Interviewer: The target is 50S ribosomal protein L31e from unclassified Candidatus Bathyarchaeota.

Its sequence, possibly a single domain, is: MSLVMVRIPKKIAKQWVLRHEKDGLDEYNISIFLKLQYELKNYELTPERLLLFTMHFQKRGGQPMRAKLWVRERKINDVVELILIRAHAEPL

The starting nanobody, numbered sequentially along its chain, is: QVQLVESGGGLVQVGGSLRLSCVVSGSSSDPLLIGWYRQAPGKRREMVADILDDGDANYAGSVKGRFTISRDNAKKTSYLQMNNVKPEDTGVYYCRLLDYDVYWGQGTQVTVSS

Predicted structure:
Amino acid sequence: MSLVMVRIPKKIAKQWVLRHEKDGLDEYNISIFLKLQYELKNYELTPERLLLFTMHFQKRGGQPMRAKLWVRERKINDVVELILIRAHAEPL
Amino acid sequence: QVQLVESGGGLVQVGGSLRLSCVVSGSSSDPLLIGWYRQAPGKRREMVADILDDGDANYAGSVKGRFTISRDNAKKTSYLQMNNVKPEDTGVYYCRLLDYDVYWGQGTQVTVSS
């Protein structure tokens, strides 16, 4: 049984997560989402061999949005680390 | 403003070796993930290898065991050591910051001849 951990590098946290914190996308909620979707295998494998997760959310004011989260998988022994390396939000 | 410069490409015989370099400049912080890609004529660009800032590396199955990616964080440089090259390794090799989808190098040609 593998332990799944999420790493959100400072660059991604500053560049993207803080911009969407008021929309309910903080490091905690993203980490829970990624762990759950990874266990459920709800992701795509990209040509870059990254895991692509899609999260839906609403901007303040009700605008429906889609967040794409590119993740590098790292397996060491019985630990899986999910490293968020790129994120992009767009309207639905 | 980020710039990537590849070097080290050229002509190499089947079974031979070649080392590619990619220098990253203009970043205010160390790159998180540096990747190498290649494109043969008439084919889509494909991932070859990537490497995290702590040295952890991934490889495409077609190059695993033959190619080695490395990086020197002080110099902001990534290296791709290509050993036991095959004709299918022919193509233009690009480096990319995977944190930034707009930052590709100009590419360096590798041609494997028998």

Designer: Every structure and effect described here comes from computational prediction, not measurement.

Interviewer: Could Leu32→Tyr, in the binder's CDR1, boost predicted binding to the target?

Designer: No, it is predicted to reduce binding sharply. Leucine rests against target Pro9 and Ile85, whereas the tyrosine variant has no reliable docked structure. I infer that this nonpolar patch suits a compact, greasy side chain better than a larger ring with a polar tip.

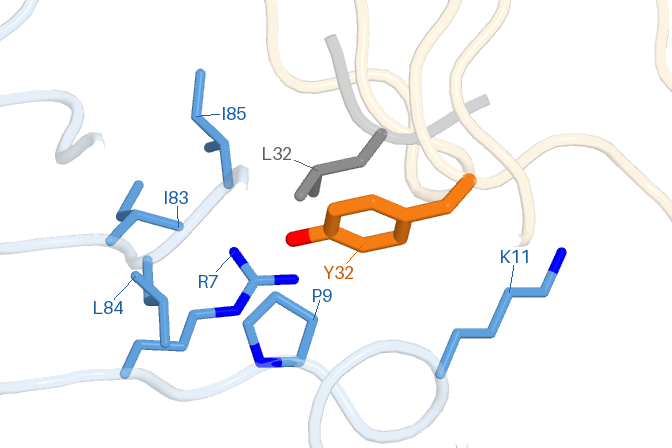
Leu32→Tyr near target Pro9, Ile83 and Ile85, with the old side chain in gray, the new one in orange and target residues in blue. Only one of the repeated predictions is pictured each time, with dashes for its possible hydrogen bonds; a bond that most other predictions lack is treated as absent in the text.

Interviewer: Is Arg96→Lys, in CDR3, predicted to improve on the baseline, our best design so far?

Designer: No, it is a large predicted step backward. Arginine forms a salt bridge with target Glu48 while sitting near the like-charged target Arg86. Lysine keeps the positive charge, yet the complex becomes too uncertain to show what goes wrong.

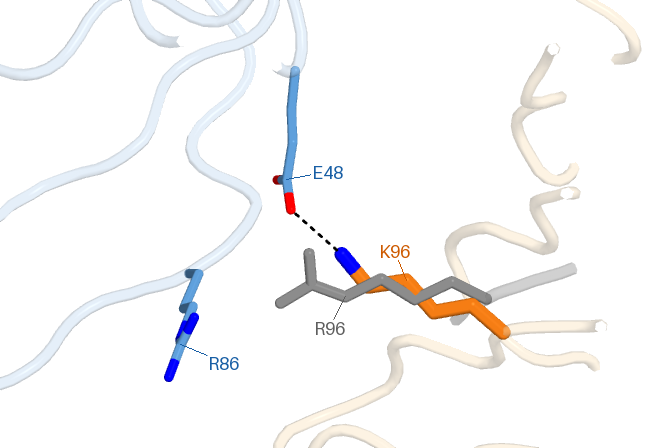
Arg96→Lys beside target Glu48 and Arg86.

Interviewer: Is Pro31→Gln, in CDR1, expected to strengthen binding?

Designer: No, it is expected to weaken it greatly. Proline only grazes target Lys11, and the glutamine variant cannot be placed with confidence. So faint a contact doesn't explain the loss, and the starting design stays.

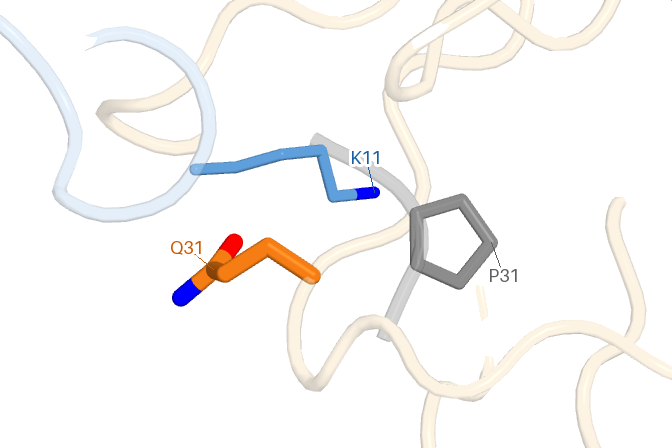
Pro31→Gln near target Lys11, with the variant laid onto the earlier design's pose.

Interviewer: Could Ser29→Glu, in the same loop, boost modelled binding?

Designer: Yes, it is predicted to, and it joins the baseline. Both side chains merely brush target Lys11, so no new contact accounts for the gain. One possibility is longer-range attraction between the added negative charge and a target face rich in lysine and arginine.

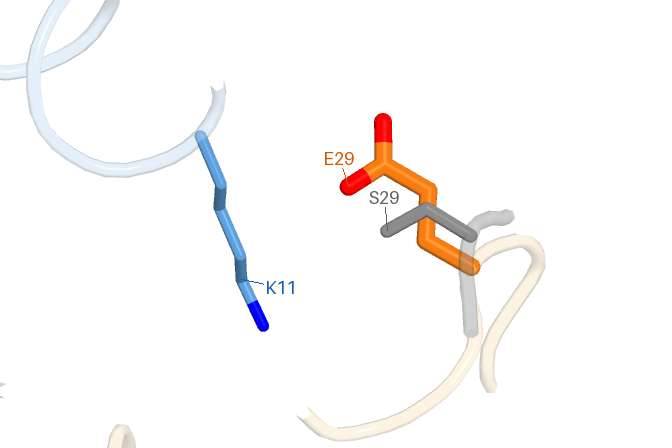
Ser29→Glu near target Lys11.

Interviewer: Would Leu98→Trp, in CDR3, be predicted to beat that baseline?

Designer: No, they come out roughly equal, so leucine stays. Leucine lies against target Glu48, and tryptophan extends that contact to Leu50, Trp70, Ile85 and Arg86. Binder Glu29 also gains a salt bridge to target Lys11, while binder Tyr100 loses its hydrogen bond to that lysine. A broader footprint does not automatically make a better design.

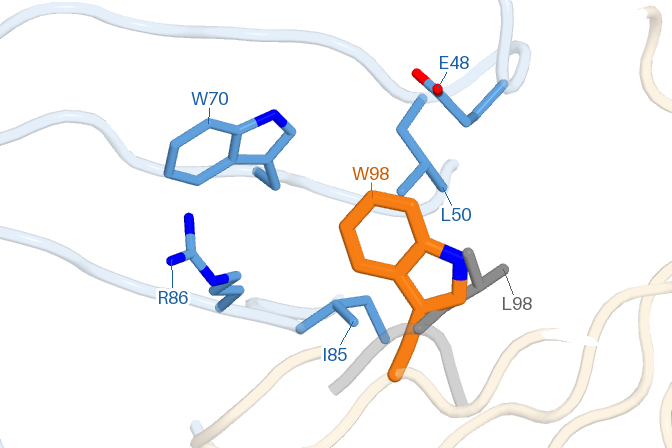
Leu98→Trp among target Glu48, Leu50, Trp70, Ile85 and Arg86.

Interviewer: Is Asn58→Arg, in CDR2, likely to strengthen predicted binding?

Designer: No, it is predicted to be neutral and is not kept. Asparagine leans on target Arg72. Arginine does too, but also lies along target Arg49 and hydrogen-bonds to the backbone of Glu48 and Arg49. Its charge near Arg72, and the loss of binder Tyr100's hydrogen bond to target Lys11, may offset those gains.

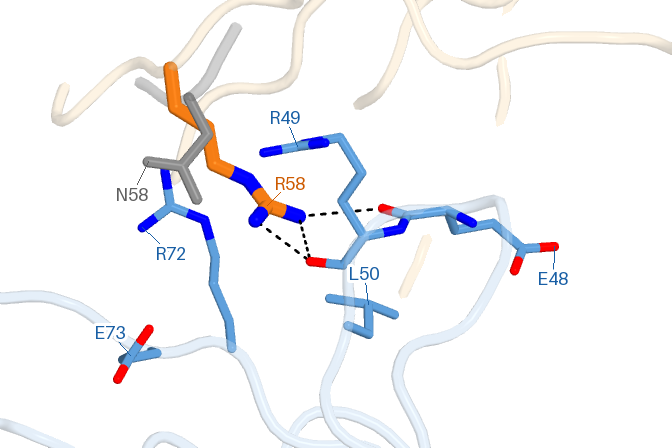
Asn58→Arg beside target Glu48, Arg49 and Arg72.

Interviewer: Could Arg96→Lys boost predicted binding now that the binder carries Glu29?

Designer: No, it is predicted to reduce binding, so arginine remains. Lysine preserves the salt bridge to target Glu48 and no longer sits close to Arg86. However, binder Leu98 comes away from Glu48, and binder Tyr100 leaves target Lys11 for Gln15. Keeping the salt bridge is apparently not enough when the surrounding loop contacts shift.

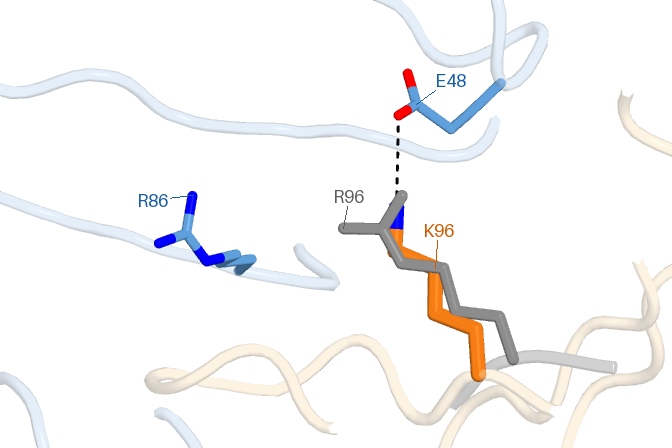
Arg96→Lys shown with target Glu48 and Arg86.

Interviewer: Is Asn58→Arg/Leu98→Ala predicted to be an improvement on the baseline?

Designer: Yes, a predicted improvement, and both replacements carry forward. Binder Arg58 hydrogen-bonds to the backbone of target Arg49 and lies against Arg49 and Arg72. Alanine gives up leucine's contact with target Glu48 and only skims Ile85 and Arg86, while binder Arg96 settles against Glu48. Arg58 alone was neutral, so the smaller residue at 98 seems to matter, though it may work only as part of the pair.

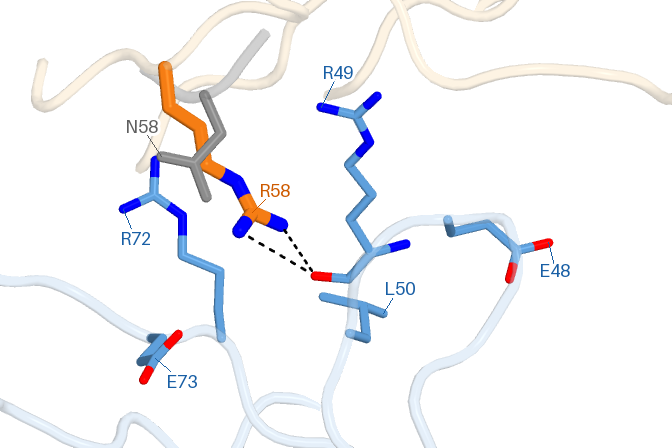
Asn58→Arg, one of the paired replacements, near target Glu48, Arg49 and Arg72.

Interviewer: Is Ala98→Trp expected to strengthen binding from here?

Designer: No, it is expected to weaken it severely. Alanine's light touch on target Ile85 and Arg86 gives way to a complex with no dependable arrangement. Tryptophan was tolerated when the binder had Asn58, so its surroundings seem important. Perhaps the ring is crowded when binder Arg58 and Arg96 both occupy the area around target Glu48.

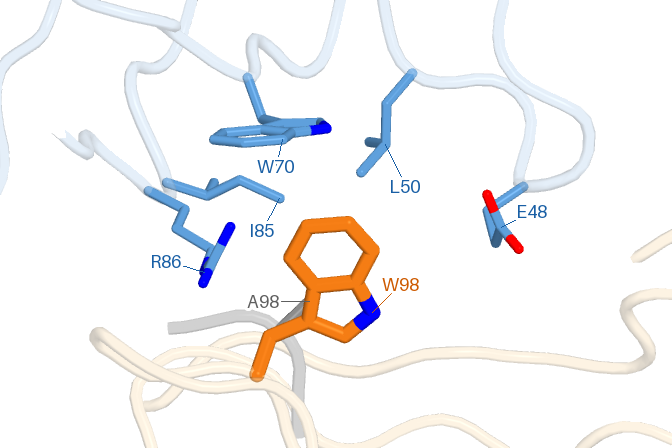
Ala98→Trp near target Glu48, Leu50, Trp70, Ile85 and Arg86.

Interviewer: Could Arg96→Gly boost computed binding?

Designer: Yes, it is predicted to boost binding, and glycine enters the baseline. By now the arginine only rests against target Glu48, and glycine makes no lasting contact at all. Removing a long, positive side chain may free space and ease repulsion from this arginine-rich surface. Lysine, also long and positive, would offer little of that relief.

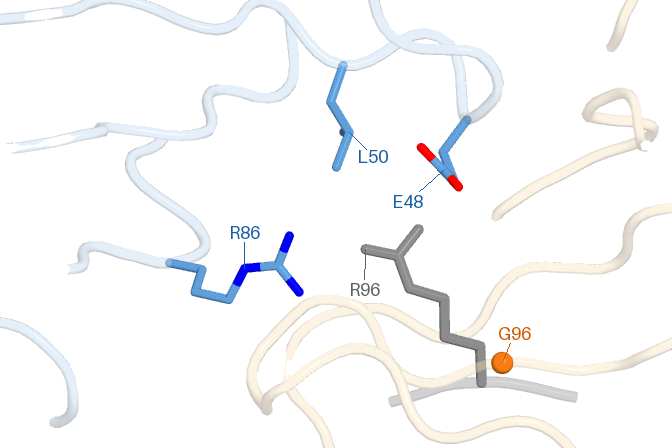
Arg96→Gly near target Glu48, Leu50 and Arg86.

Interviewer: Would Leu32→Lys/Ala57→Asp, spanning CDR1 and CDR2, be a predicted improvement?

Designer: No, a major step backward in the prediction. Binder Leu32 covers target Pro9 and Ile85, and binder Ala57 just reaches target Arg72, but the variant has no trustworthy docking. A charge on that nonpolar patch is a plausible culprit, although the two replacements cannot be separated.

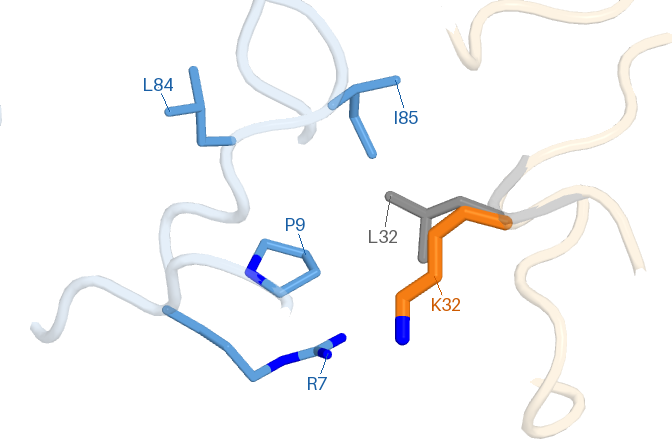
Leu32→Lys near target Arg7, Pro9 and Ile85, with the variant laid onto the earlier design's pose.

Interviewer: Is the reversal Arg58→Asn likely to strengthen modelled binding?

Designer: No, it is predicted to weaken it. Asparagine keeps the contact with target Arg72 but loses both the packing against Arg49 and the hydrogen bond to its backbone. With the binder's CDR3 trimmed to Gly96 and Ala98, arginine's reach appears to be worth the nearby like charge, and it stays.

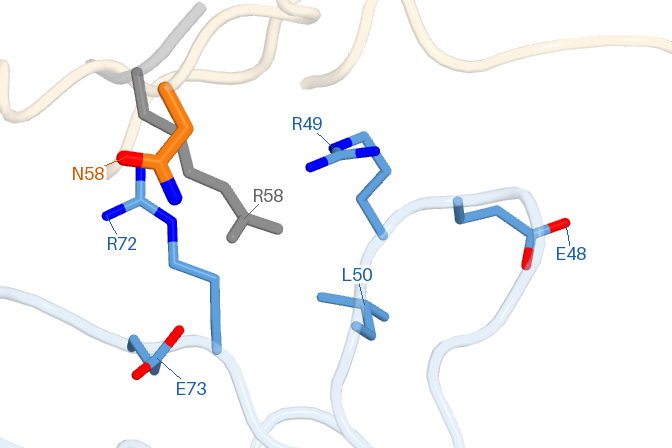
Arg58→Asn beside target Arg49 and Arg72.

Interviewer: Could Glu29→Asp boost predicted binding?

Designer: No, binding is expected to stay level, and glutamate is retained. The shorter aspartate loses the faint contact with target Lys11 at no evident cost. That fits the idea that negative charge matters more here than a particular contact.

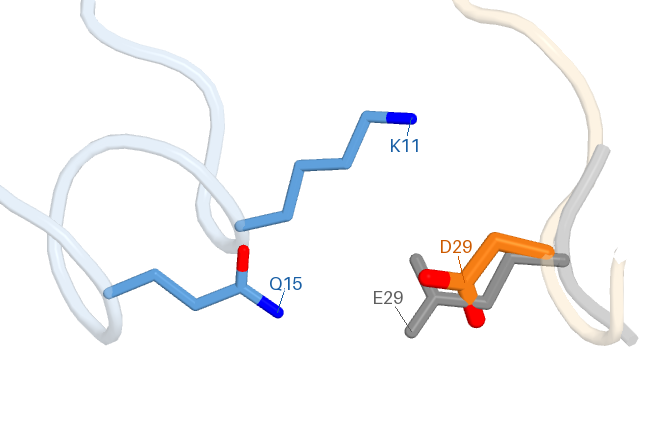
Glu29→Asp near target Lys11 and Gln15.

Interviewer: Is Tyr100→Arg, in CDR3, predicted to outdo the baseline?

Designer: No, it is predicted to fall far behind. The tyrosine residue makes a backbone hydrogen bond to target Arg86, which arginine hardly reaches. A positive side chain is probably unwelcome among the target's basic residues, and losing the aromatic ring may also unseat the loop.

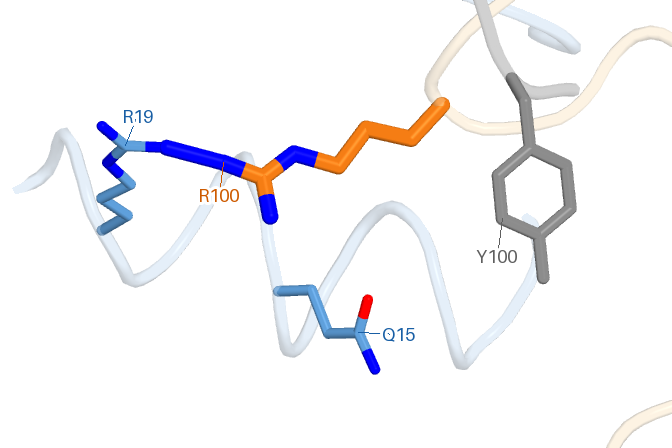
Tyr100→Arg near target Gln15 and Arg19, with the old binder laid onto the new pose.

Interviewer: Is Ala98→Trp expected to strengthen binding with Gly96 in place?

Designer: Yes, that is the prediction, and it becomes part of the baseline. Alanine scarcely reaches target Leu50, Ile85 and Arg86, while tryptophan presses against all of them and Glu48. Binder Tyr100 also gains contact with target Ile12 and Gln15, and binder Leu52 with target Arg74. Only position 96 distinguishes this from the earlier Ala98→Trp step, so I infer that removing the arginine makes room for the ring.

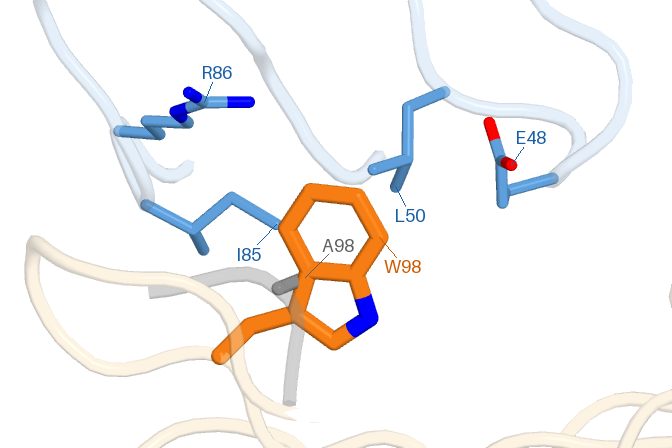
Ala98→Trp among target Glu48, Leu50, Ile85 and Arg86.

Interviewer: Could Arg58→Asn/Tyr100→Asp boost modelled binding?

Designer: No, the pair is predicted to reduce binding a great deal. At binder position 58, the hold on target Arg49 disappears and little contact with Arg72 remains. Binder Tyr100 sits against Ile12, Gln15 and Trp16 of a target helix, with its backbone hydrogen-bonded to that of target Ile85; aspartate only brushes Gln15 and Arg86. Binder Trp104 also leaves target Glu48. The blame cannot be divided cleanly, but neither charged residue at 100 reproduces tyrosine's contacts.

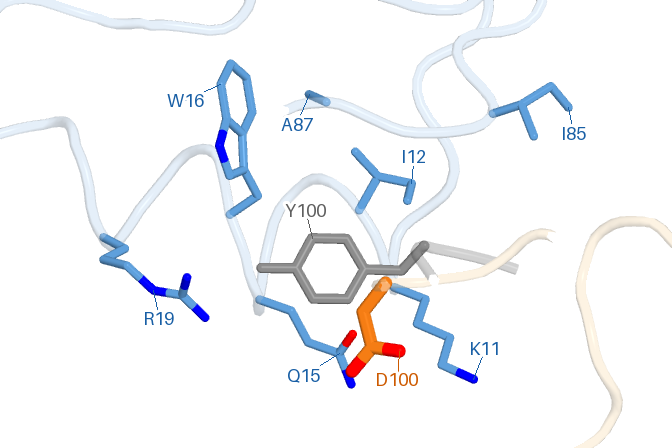
Tyr100→Asp near target Ile12, Gln15, Trp16 and Ile85.

Interviewer: Is Asp30→Thr, in CDR1, a predicted improvement on the baseline?

Designer: No, the prediction is roughly equal, so aspartate stays. Neither residue has a persistent contact with the target. Binder Asp56 loses its salt bridge to target Arg74, with no clear effect overall.

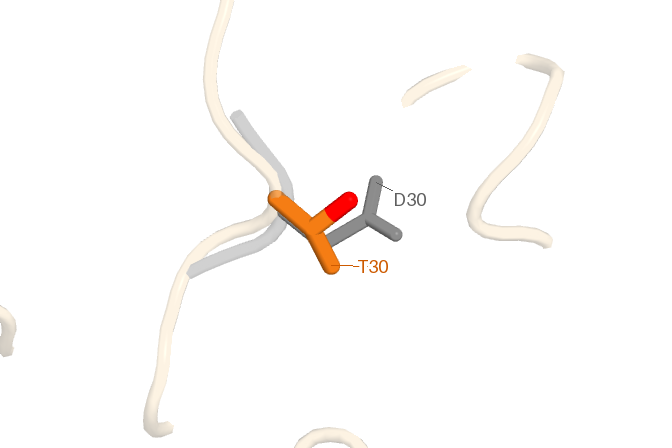
Asp30→Thr, with no target residue close enough to be drawn.

Interviewer: Is Pro31→Met likely to strengthen predicted binding?

Designer: No, it is expected to be neutral, and proline stays. Neither side chain steadily engages the target, although binder Trp98 gains a contact with target Trp70. Proline is therefore dispensable in this background, and the earlier loss with glutamine remains unexplained.

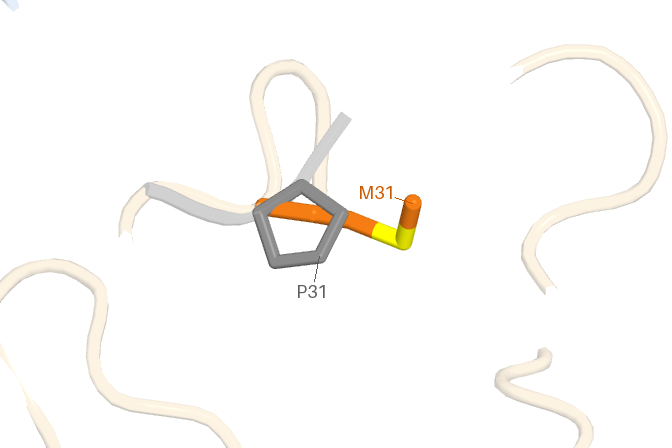
Pro31→Met, with no target residue near enough to be shown.

Interviewer: Which design is best overall?

Designer: The one carrying Ser29→Glu/Asn58→Arg/Arg96→Gly/Leu98→Trp. It is predicted to bind far better than the start, with a confidently modelled interface.

Its sequence is: QVQLVESGGGLVQVGGSLRLSCVVSGSSEDPLLIGWYRQAPGKRREMVADILDDGDARYAGSVKGRFTISRDNAKKTSYLQMNNVKPEDTGVYYCGLWDYDVYWGQGTQVTVSS

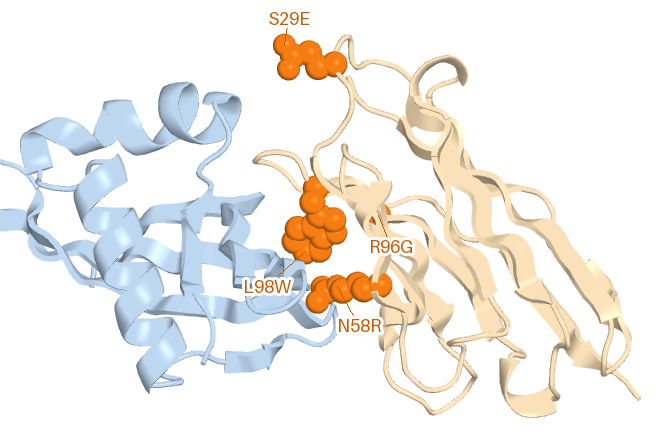
The whole final complex, with the target in pale blue, the binder in pale orange and the side chains that differ from the start as orange spheres.

Interviewer: What does this target want from a binder?

Designer: The predictions favor hydrophobic and aromatic packing alongside acidic partners for the target's positive charges. Binder Leu32 covers target Pro9, Ile83 and Ile85. Binder Trp98 spans target Glu48, Leu50, Ile85 and Arg86, and pays off with glycine at 96. Binder Tyr100 lies on the target helix at Ile12, Gln15 and Trp16. Arginine at binder position 58 is a useful exception to the acidic trend, apparently because it reaches the backbone of target Arg49.

The modelled salt bridges join binder Asp50 to target Arg72, Asp53 to Arg7, Asp54 to Arg74, Asp56 to Arg72 and Arg74, and Asp99 to Lys11. Binder Leu33 and Leu52 lie against target Arg72, and framework residues Tyr37, Met47 and Trp104 against target Glu48. None of these binder positions is varied, so their individual worth is unknown. An acidic residue is also favored at binder position 29, despite little direct contact.

The predictions argue against a larger ring, and possibly a charge, at binder position 32, against trading Tyr100 for a charged residue, and against a long, positive side chain at 96, especially alongside Arg58 and Trp98.